# Editing a nanobody against the helical face of a DUF2383 protein

The target, a DUF2383 domain-containing protein from Rhodobacterales: MSQRLNNLNTIVAVLKSGAEFYRKASRATGKTELESLFIEHAELREKVAVELSELIDEAGHEPAEASTVEQGRAHLTRIGTIFNDRDDTLVSGLEEHEDRTLAAFREAIQHRDNERDKPMLESYMQMFQHSHDKMRALKQAA

The starting nanobody: QVQLQESGGGLVQAGGSLRLSCAASGNISSLAYIGWYRQAPGKEREFVAAIVVGGYTYYADSVKGRFTISRDNAKNTVYLQMNSLKPEDTAVYYCASLGPTYWGQGTQVTVSS

Co-folded model of the target and the binder:
Amino acid sequence: MSQRLNNLNTIVAVLKSGAEFYRKASRATGKTELESLFIEHAELREKVAVELSELIDEAGHEPAEASTVEQGRAHLTRIGTIFNDRDDTLVSGLEEHEDRTLAAFREAIQHRDNERDKPMLESYMQMFQHSHDKMRALKQAA
Amino acid sequence: QVQLQESGGGLVQAGGSLRLSCAASGNISSLAYIGWYRQAPGKEREFVAAIVVGGYTYYADSVKGRFTISRDNAKNTVYLQMNSLKPEDTAVYYCASLGPTYWGQGTQVTVSS
């Protein structure tokens, strides 16, 4: 398998785990405003993951499942809500996940094997940068 | 399944404007990425502009400030507004989705000096 498809699959895996994390967080928060925001973030990740998975499948490769590493980090975040303020813990964990999401995009964009993917990846990264900035603002206001 | 069809190309003087349309046969809002690409004779196809889910846009450096991509979900259409056209913009323009991959058939834009 080329490094191109490996890099795209890394993005798919992190988007799928991020969508799961946002959906679980939406059910865990007690604030309607956060619930709505978390659902919105999950839906964007799901839509992009579906589109990238279809692109990978068209290329004859198996699309990735959710990242097990990120699922583990999300689990530790949820355990942390038992001992700390729930919403602050959720927002902090989600913001950190978004940092790693952006890192996965940057790695693919910089890779010579993903040159044909750059316009698409740059377009998505701008969207997720905005999502990250929203989450960072919430973390700082807490 | 989505089919994409471009229109709005033509001959225009340098400095002029054109608006290209990319009409979808299916629900265009189901596509996360829609891009415009162009290919001049003897050159490789190159990226022009994209619009993604959430309404975010991205442009090639050569067209920034002159071209604007937009989407009208009610009309099931993506537009490329091209202002301050240059002879270097002469090409066949294609709209495309990626994942699932669909390409339009292209529309010719010719910018005379």

Residues are numbered sequentially along each chain, not by an antibody scheme. The site is helical. The binder's CDR1 starts out against target K47, E51, M120 and Y124, while CDR2 mainly follows the stretch from P119 to H130 and CDR3 reaches M120 and E58.

All structures and binding changes here come from computer predictions, not lab measurements. Each step applies a pair of edits to the template, meaning the best design so far.

## CDR1 and its neighboring loops

Step 1 examines Y33W in CDR1 with P100T in CDR3. Predicted binding is greatly diminished. In the template, binder Y33 rests against target M120 and Y124, while P100 only grazes E54 and E58. The variant cannot be placed reliably on the target, so there are no new contacts to explain the loss.

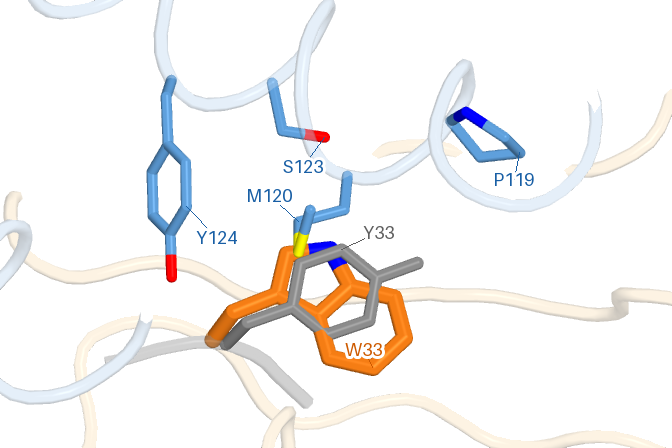
Y33W beside target P119, M120, S123 and Y124, with the old side chain gray, the new one orange and target residues blue. The close-ups each come from a single predicted structure, whose polar contacts are dashed; the text counts only contacts that most of the models share.

Step 2 assesses the A32I and Y56S variant, which is predicted to bind far less strongly than the template. Binder A32 sits among target K47, E51 and Y124, and Y56 in CDR2 lies against M127 and hydrogen-bonds to H130. No dependable complex emerges. Isoleucine may crowd its neighbors, or serine may be too short to replace the ring.

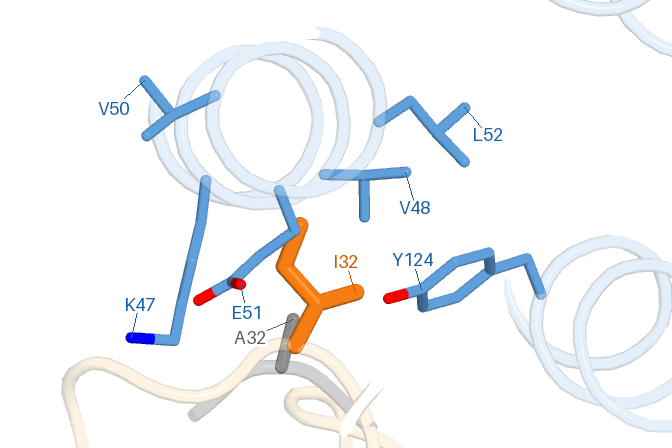
A32I, overlaid on the template's pose, near target K47, V48, E51 and Y124.

## CDR2 beside target P119, E122 and S123

In step 3, what T57L and Y58D do to modelled binding is weaken it sharply. Binder T57 only brushes target Q126, but Y58 covers P119, E122 and S123. The variant's position is uncertain, though losing the ring and putting a negative charge beside E122 is a plausible cause.

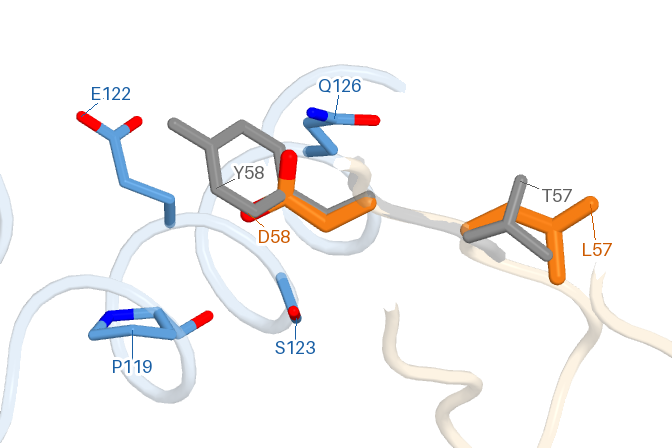
Y58D and T57L, overlaid on the template's pose, with target P119, E122, S123 and Q126.

Step 4 brings Y58E and L98V, which are expected to leave the binder holding the target much less tightly. Again there is no trustworthy pose. Glutamate could be repelled by target E122, and valine in CDR3 may fall short of target M120, which L98 reaches.

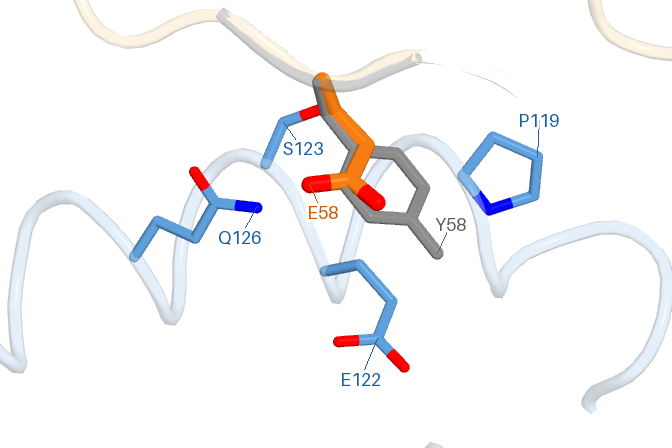
Y58E, superimposed on the template's pose, near target P119, E122, S123 and Q126.

Were the binder to take on Y33L and Y58R, as in step 5, the predicted result would be a large loss of binding. The pair removes the rings facing target M120 and Y124 on one side and P119, E122 and S123 on the other. Arginine could in principle pair with E122, but the variant finds no convincing placement.

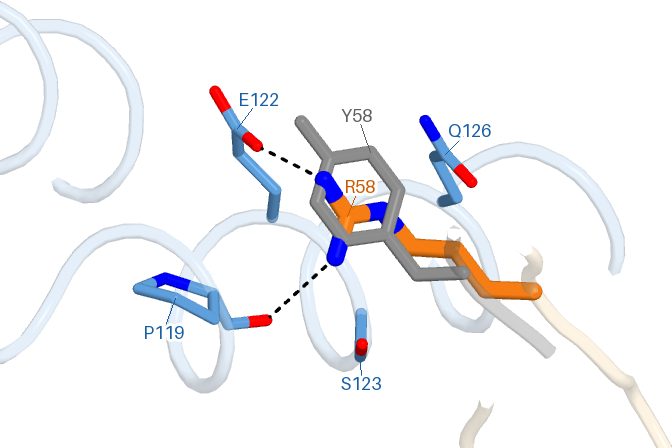
Y58R with target P119, E122, S123 and Q126.

According to the prediction for step 6, L31I and Y58W make the binder far worse at holding the target. Binder L31 has only glancing contact with target K47 and E51. Tryptophan may be too bulky for the place Y58 fills beside E122 and S123, or isoleucine may disturb CDR1; without a reliable pose, both are guesses. The starting design is still the template.

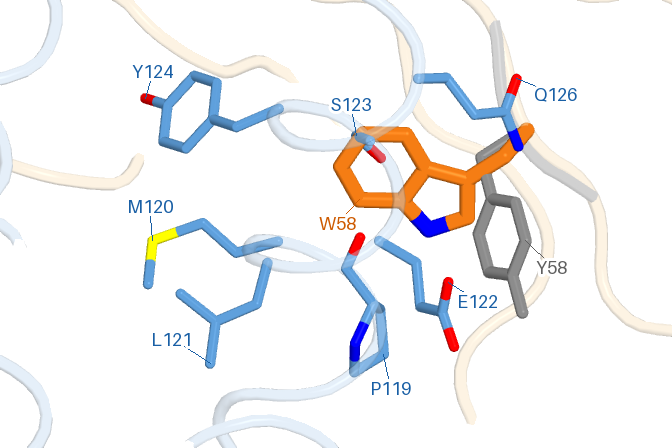
Y58W, overlaid on the template's pose, with target residues P119 through Y124 and Q126.

## The patch around target Y124 and M127

Step 7 examines Y33W with V52I. Predicted binding is enhanced, and both edits enter the template. Binder W33 keeps the contacts with target M120 and Y124, adding a hydrogen bond to S123 and a backbone hydrogen bond to E51. Its neighbor A32 gives up its own bond to E51 and its contact with Y124. In CDR2, I52 retains target S123 and Y124 and extends to M127.

The larger side chains seem to fill this mostly hydrophobic patch better. Since Y33W also appears in the poor variant of step 1, its value apparently depends on its partner.

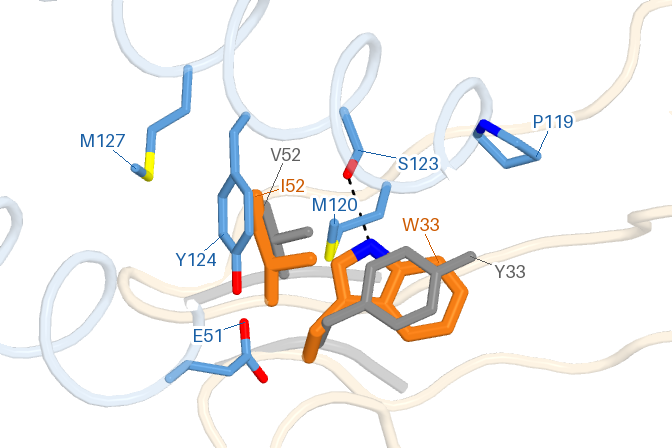
Y33W and V52I with target E51, M120, S123, Y124 and M127.

Step 8 assesses the A32V and G99L variant, computed to bind about as strongly as the template. Binder V32 adds target K47 and Y124 to alanine's contact with E51. In CDR3, where G99 hardly meets the target, L99 settles against L55, as does its neighbor L98. However, binder V53 loses target L44 and M127. The gains and losses may cancel, and neither edit is kept.

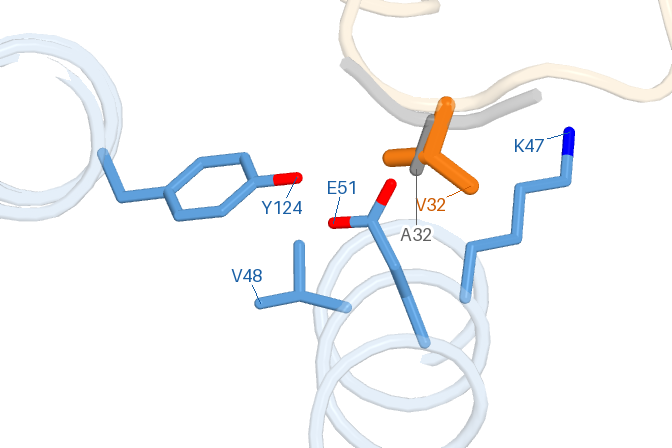
A32V among target K47, V48, E51 and Y124.

In step 9, what Y56Q and T57G do to predicted binding is weaken it severely. Binder Y56 lies against target M127 and H130, whereas T57 merely skims Q126. The variant has no well-defined bound position. Glutamine probably substitutes poorly for the flat ring, and glycine may loosen CDR2.

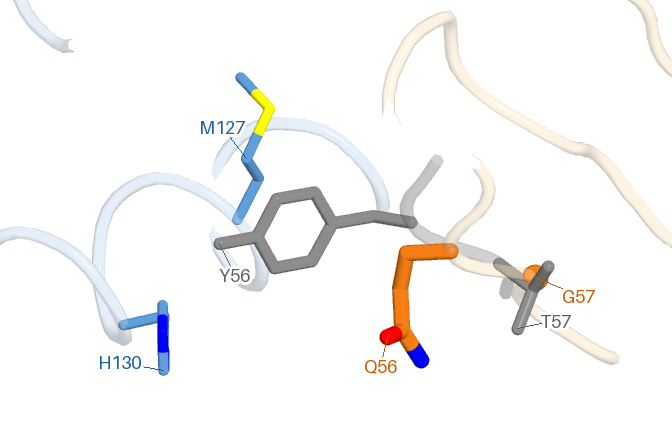
Y56Q and T57G, overlaid on the template's pose, beside target M127 and H130.

## CDR3 and the flanks of the site

Step 10 pairs S30T with L98F, which are expected to leave the binder attached much less tightly. Binder S30 has no persistent target contact in this template, while L98 touches target M120. That casts suspicion on the larger, more rigid phenylalanine, but the complex is too uncertain to confirm it.

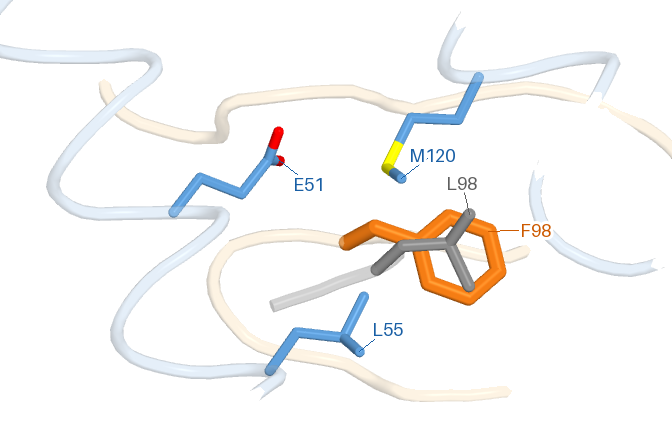
L98F, superimposed on the template's pose, near target E51, L55 and M120.

Were the binder to take on Y58N and T101N in step 11, the modelled result would be a loss of binding. Binder Y58 hydrogen-bonds to target E122 and lies along E122, S123 and Q126, which the shorter N58 scarcely reaches. N101 trades threonine's hydrogen bonds to target E58 for contact with L55. Binder A32 gains contacts with V48 and Y124 and a backbone bond to E51, apparently too little to compensate.

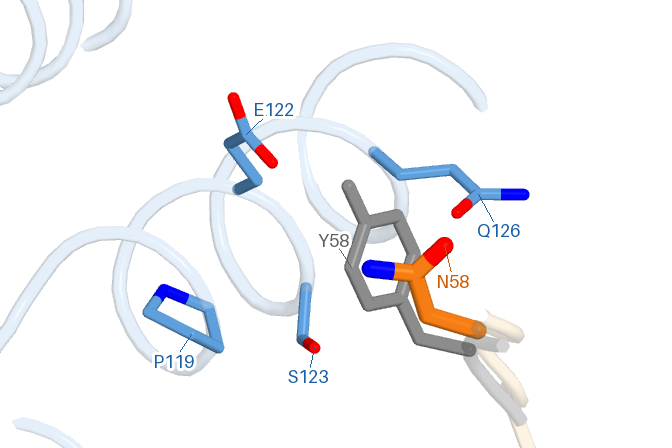
Y58N with target P119, E122, S123 and Q126.

According to the prediction for step 12, S30D and A32K make the binder much worse at holding the target. Binder S30 has no lasting contact to lose, and A32 sits against target E51. The new charges look complementary to target K47 and E51, yet no credible pose results. Lysine may simply need more room than position 32 offers.

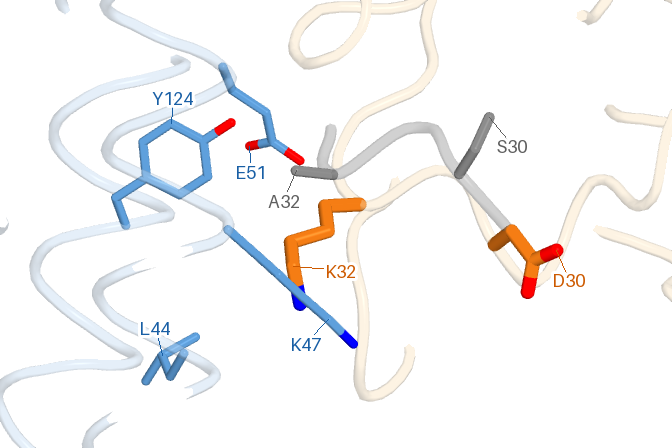
A32K and S30D, overlaid on the template's pose, near target L44, K47, E51 and Y124.

Step 13 examines L98R with P100T. Computed binding is enhanced, and both edits join the template. Where binder L98 touches target M120, R98 lies along E51, E54 and L55, forms salt bridges with E51, E54 and E58, and bonds to E51 through its backbone. T100 replaces proline's faint contacts with backbone and side-chain hydrogen bonds to target R116. Binder A32 also recovers its backbone bond to E51.

Arginine plausibly suits this spot because its charged tip meets a cluster of acids while its long stem can cover leucine. Neither edit is tested alone, though, and P100T is also part of the loss in step 1.

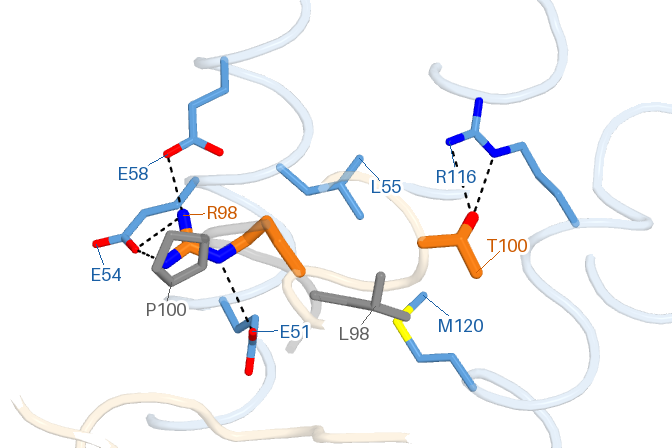
L98R and P100T with target E51, E54, L55, E58, R116 and M120.

## The flank from target E122 to H130

Step 14 assesses the Y58R and T101Y variant, predicted to bind far less strongly than the template. Binder R58 makes a salt bridge with target E122 but loses tyrosine's contact with Q126. Y101 leans on target E58, where T101 by now only grazes L55 and R116. Meanwhile binder R98 loses its backbone bond to E51 and its contact with L55, so a disturbed CDR3 may share the blame.

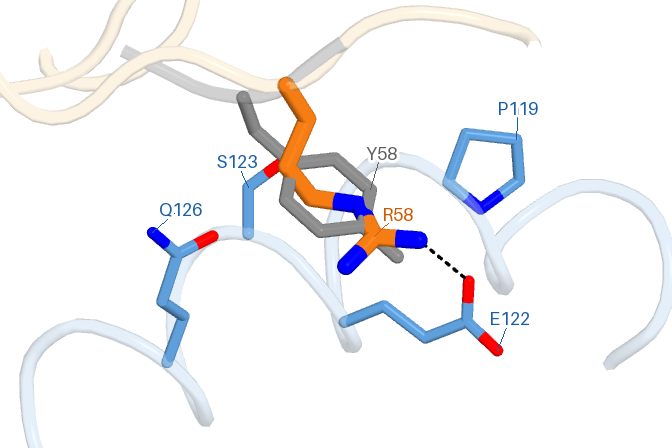
Y58R beside target P119, E122, S123 and Q126.

In step 15, what Y56N and Y58K do to modelled binding is weaken it. Binder N56 keeps target M127 but loses H130. K58 forms a salt bridge with E122 but no longer reaches Q126, while binder A32 gains Y124. As in the previous step, the charge pair seems not to repay the lost aromatic surface, and the template stands.

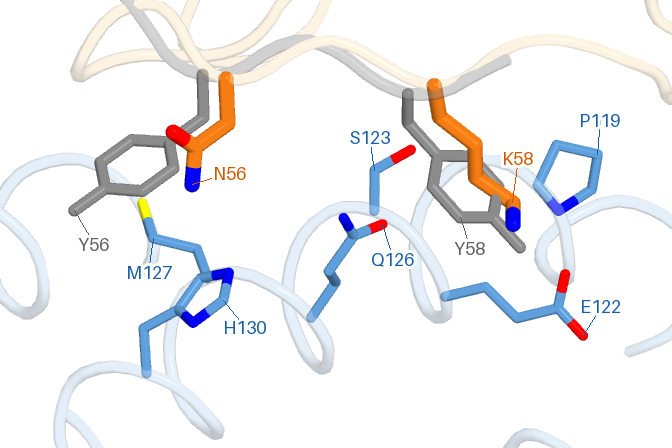
Y58K and Y56N with target E122, S123, Q126, M127 and H130.

## The whole interface

The best design is the one from step 13. It carries Y33W, V52I, L98R and P100T, and is predicted to bind far better than the start, in a confidently modelled complex.

Its sequence: QVQLQESGGGLVQAGGSLRLSCAASGNISSLAWIGWYRQAPGKEREFVAAIIVGGYTYYADSVKGRFTISRDNAKNTVYLQMNSLKPEDTAVYYCASRGTTYWGQGTQVTVSS

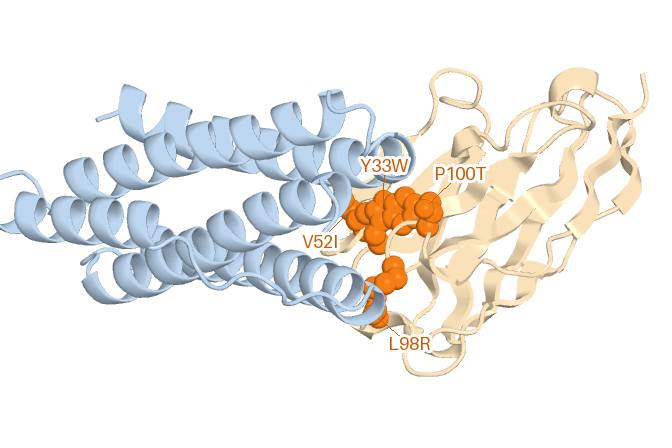
The final complex, with the target pale blue, the binder pale orange and side chains that differ from the start as orange spheres.

The predictions favor large hydrophobic side chains over target M120, Y124 and M127, supplied by binder W33 and I52 together, with W33 also bonding to S123. Around them, binder V53 meets target L44, K47 and M127, and framework Y37 and F47 cover P119, though these positions go unedited.

In CDR3, they favor a long, positive side chain at 98 facing target E51, E54 and E58, paired with a small hydrogen-bonding residue at 100 for R116. Binder Y102 adds a hydrogen bond to E58. In CDR2, they favor tyrosine at 56, against target M127 and H130, and at 58, along E122, S123 and Q126.

The main thing to avoid is replacing those CDR2 tyrosines: every variant that does so is predicted to bind worse, even with a new salt bridge. Binder position 32 appears to need a small residue, since the valine variant is tolerated while the isoleucine and lysine variants fare badly. So do variants with valine or phenylalanine at 98. All these preferences are inferred from paired edits, so an edit from a poor pair can still be worth trying with another partner.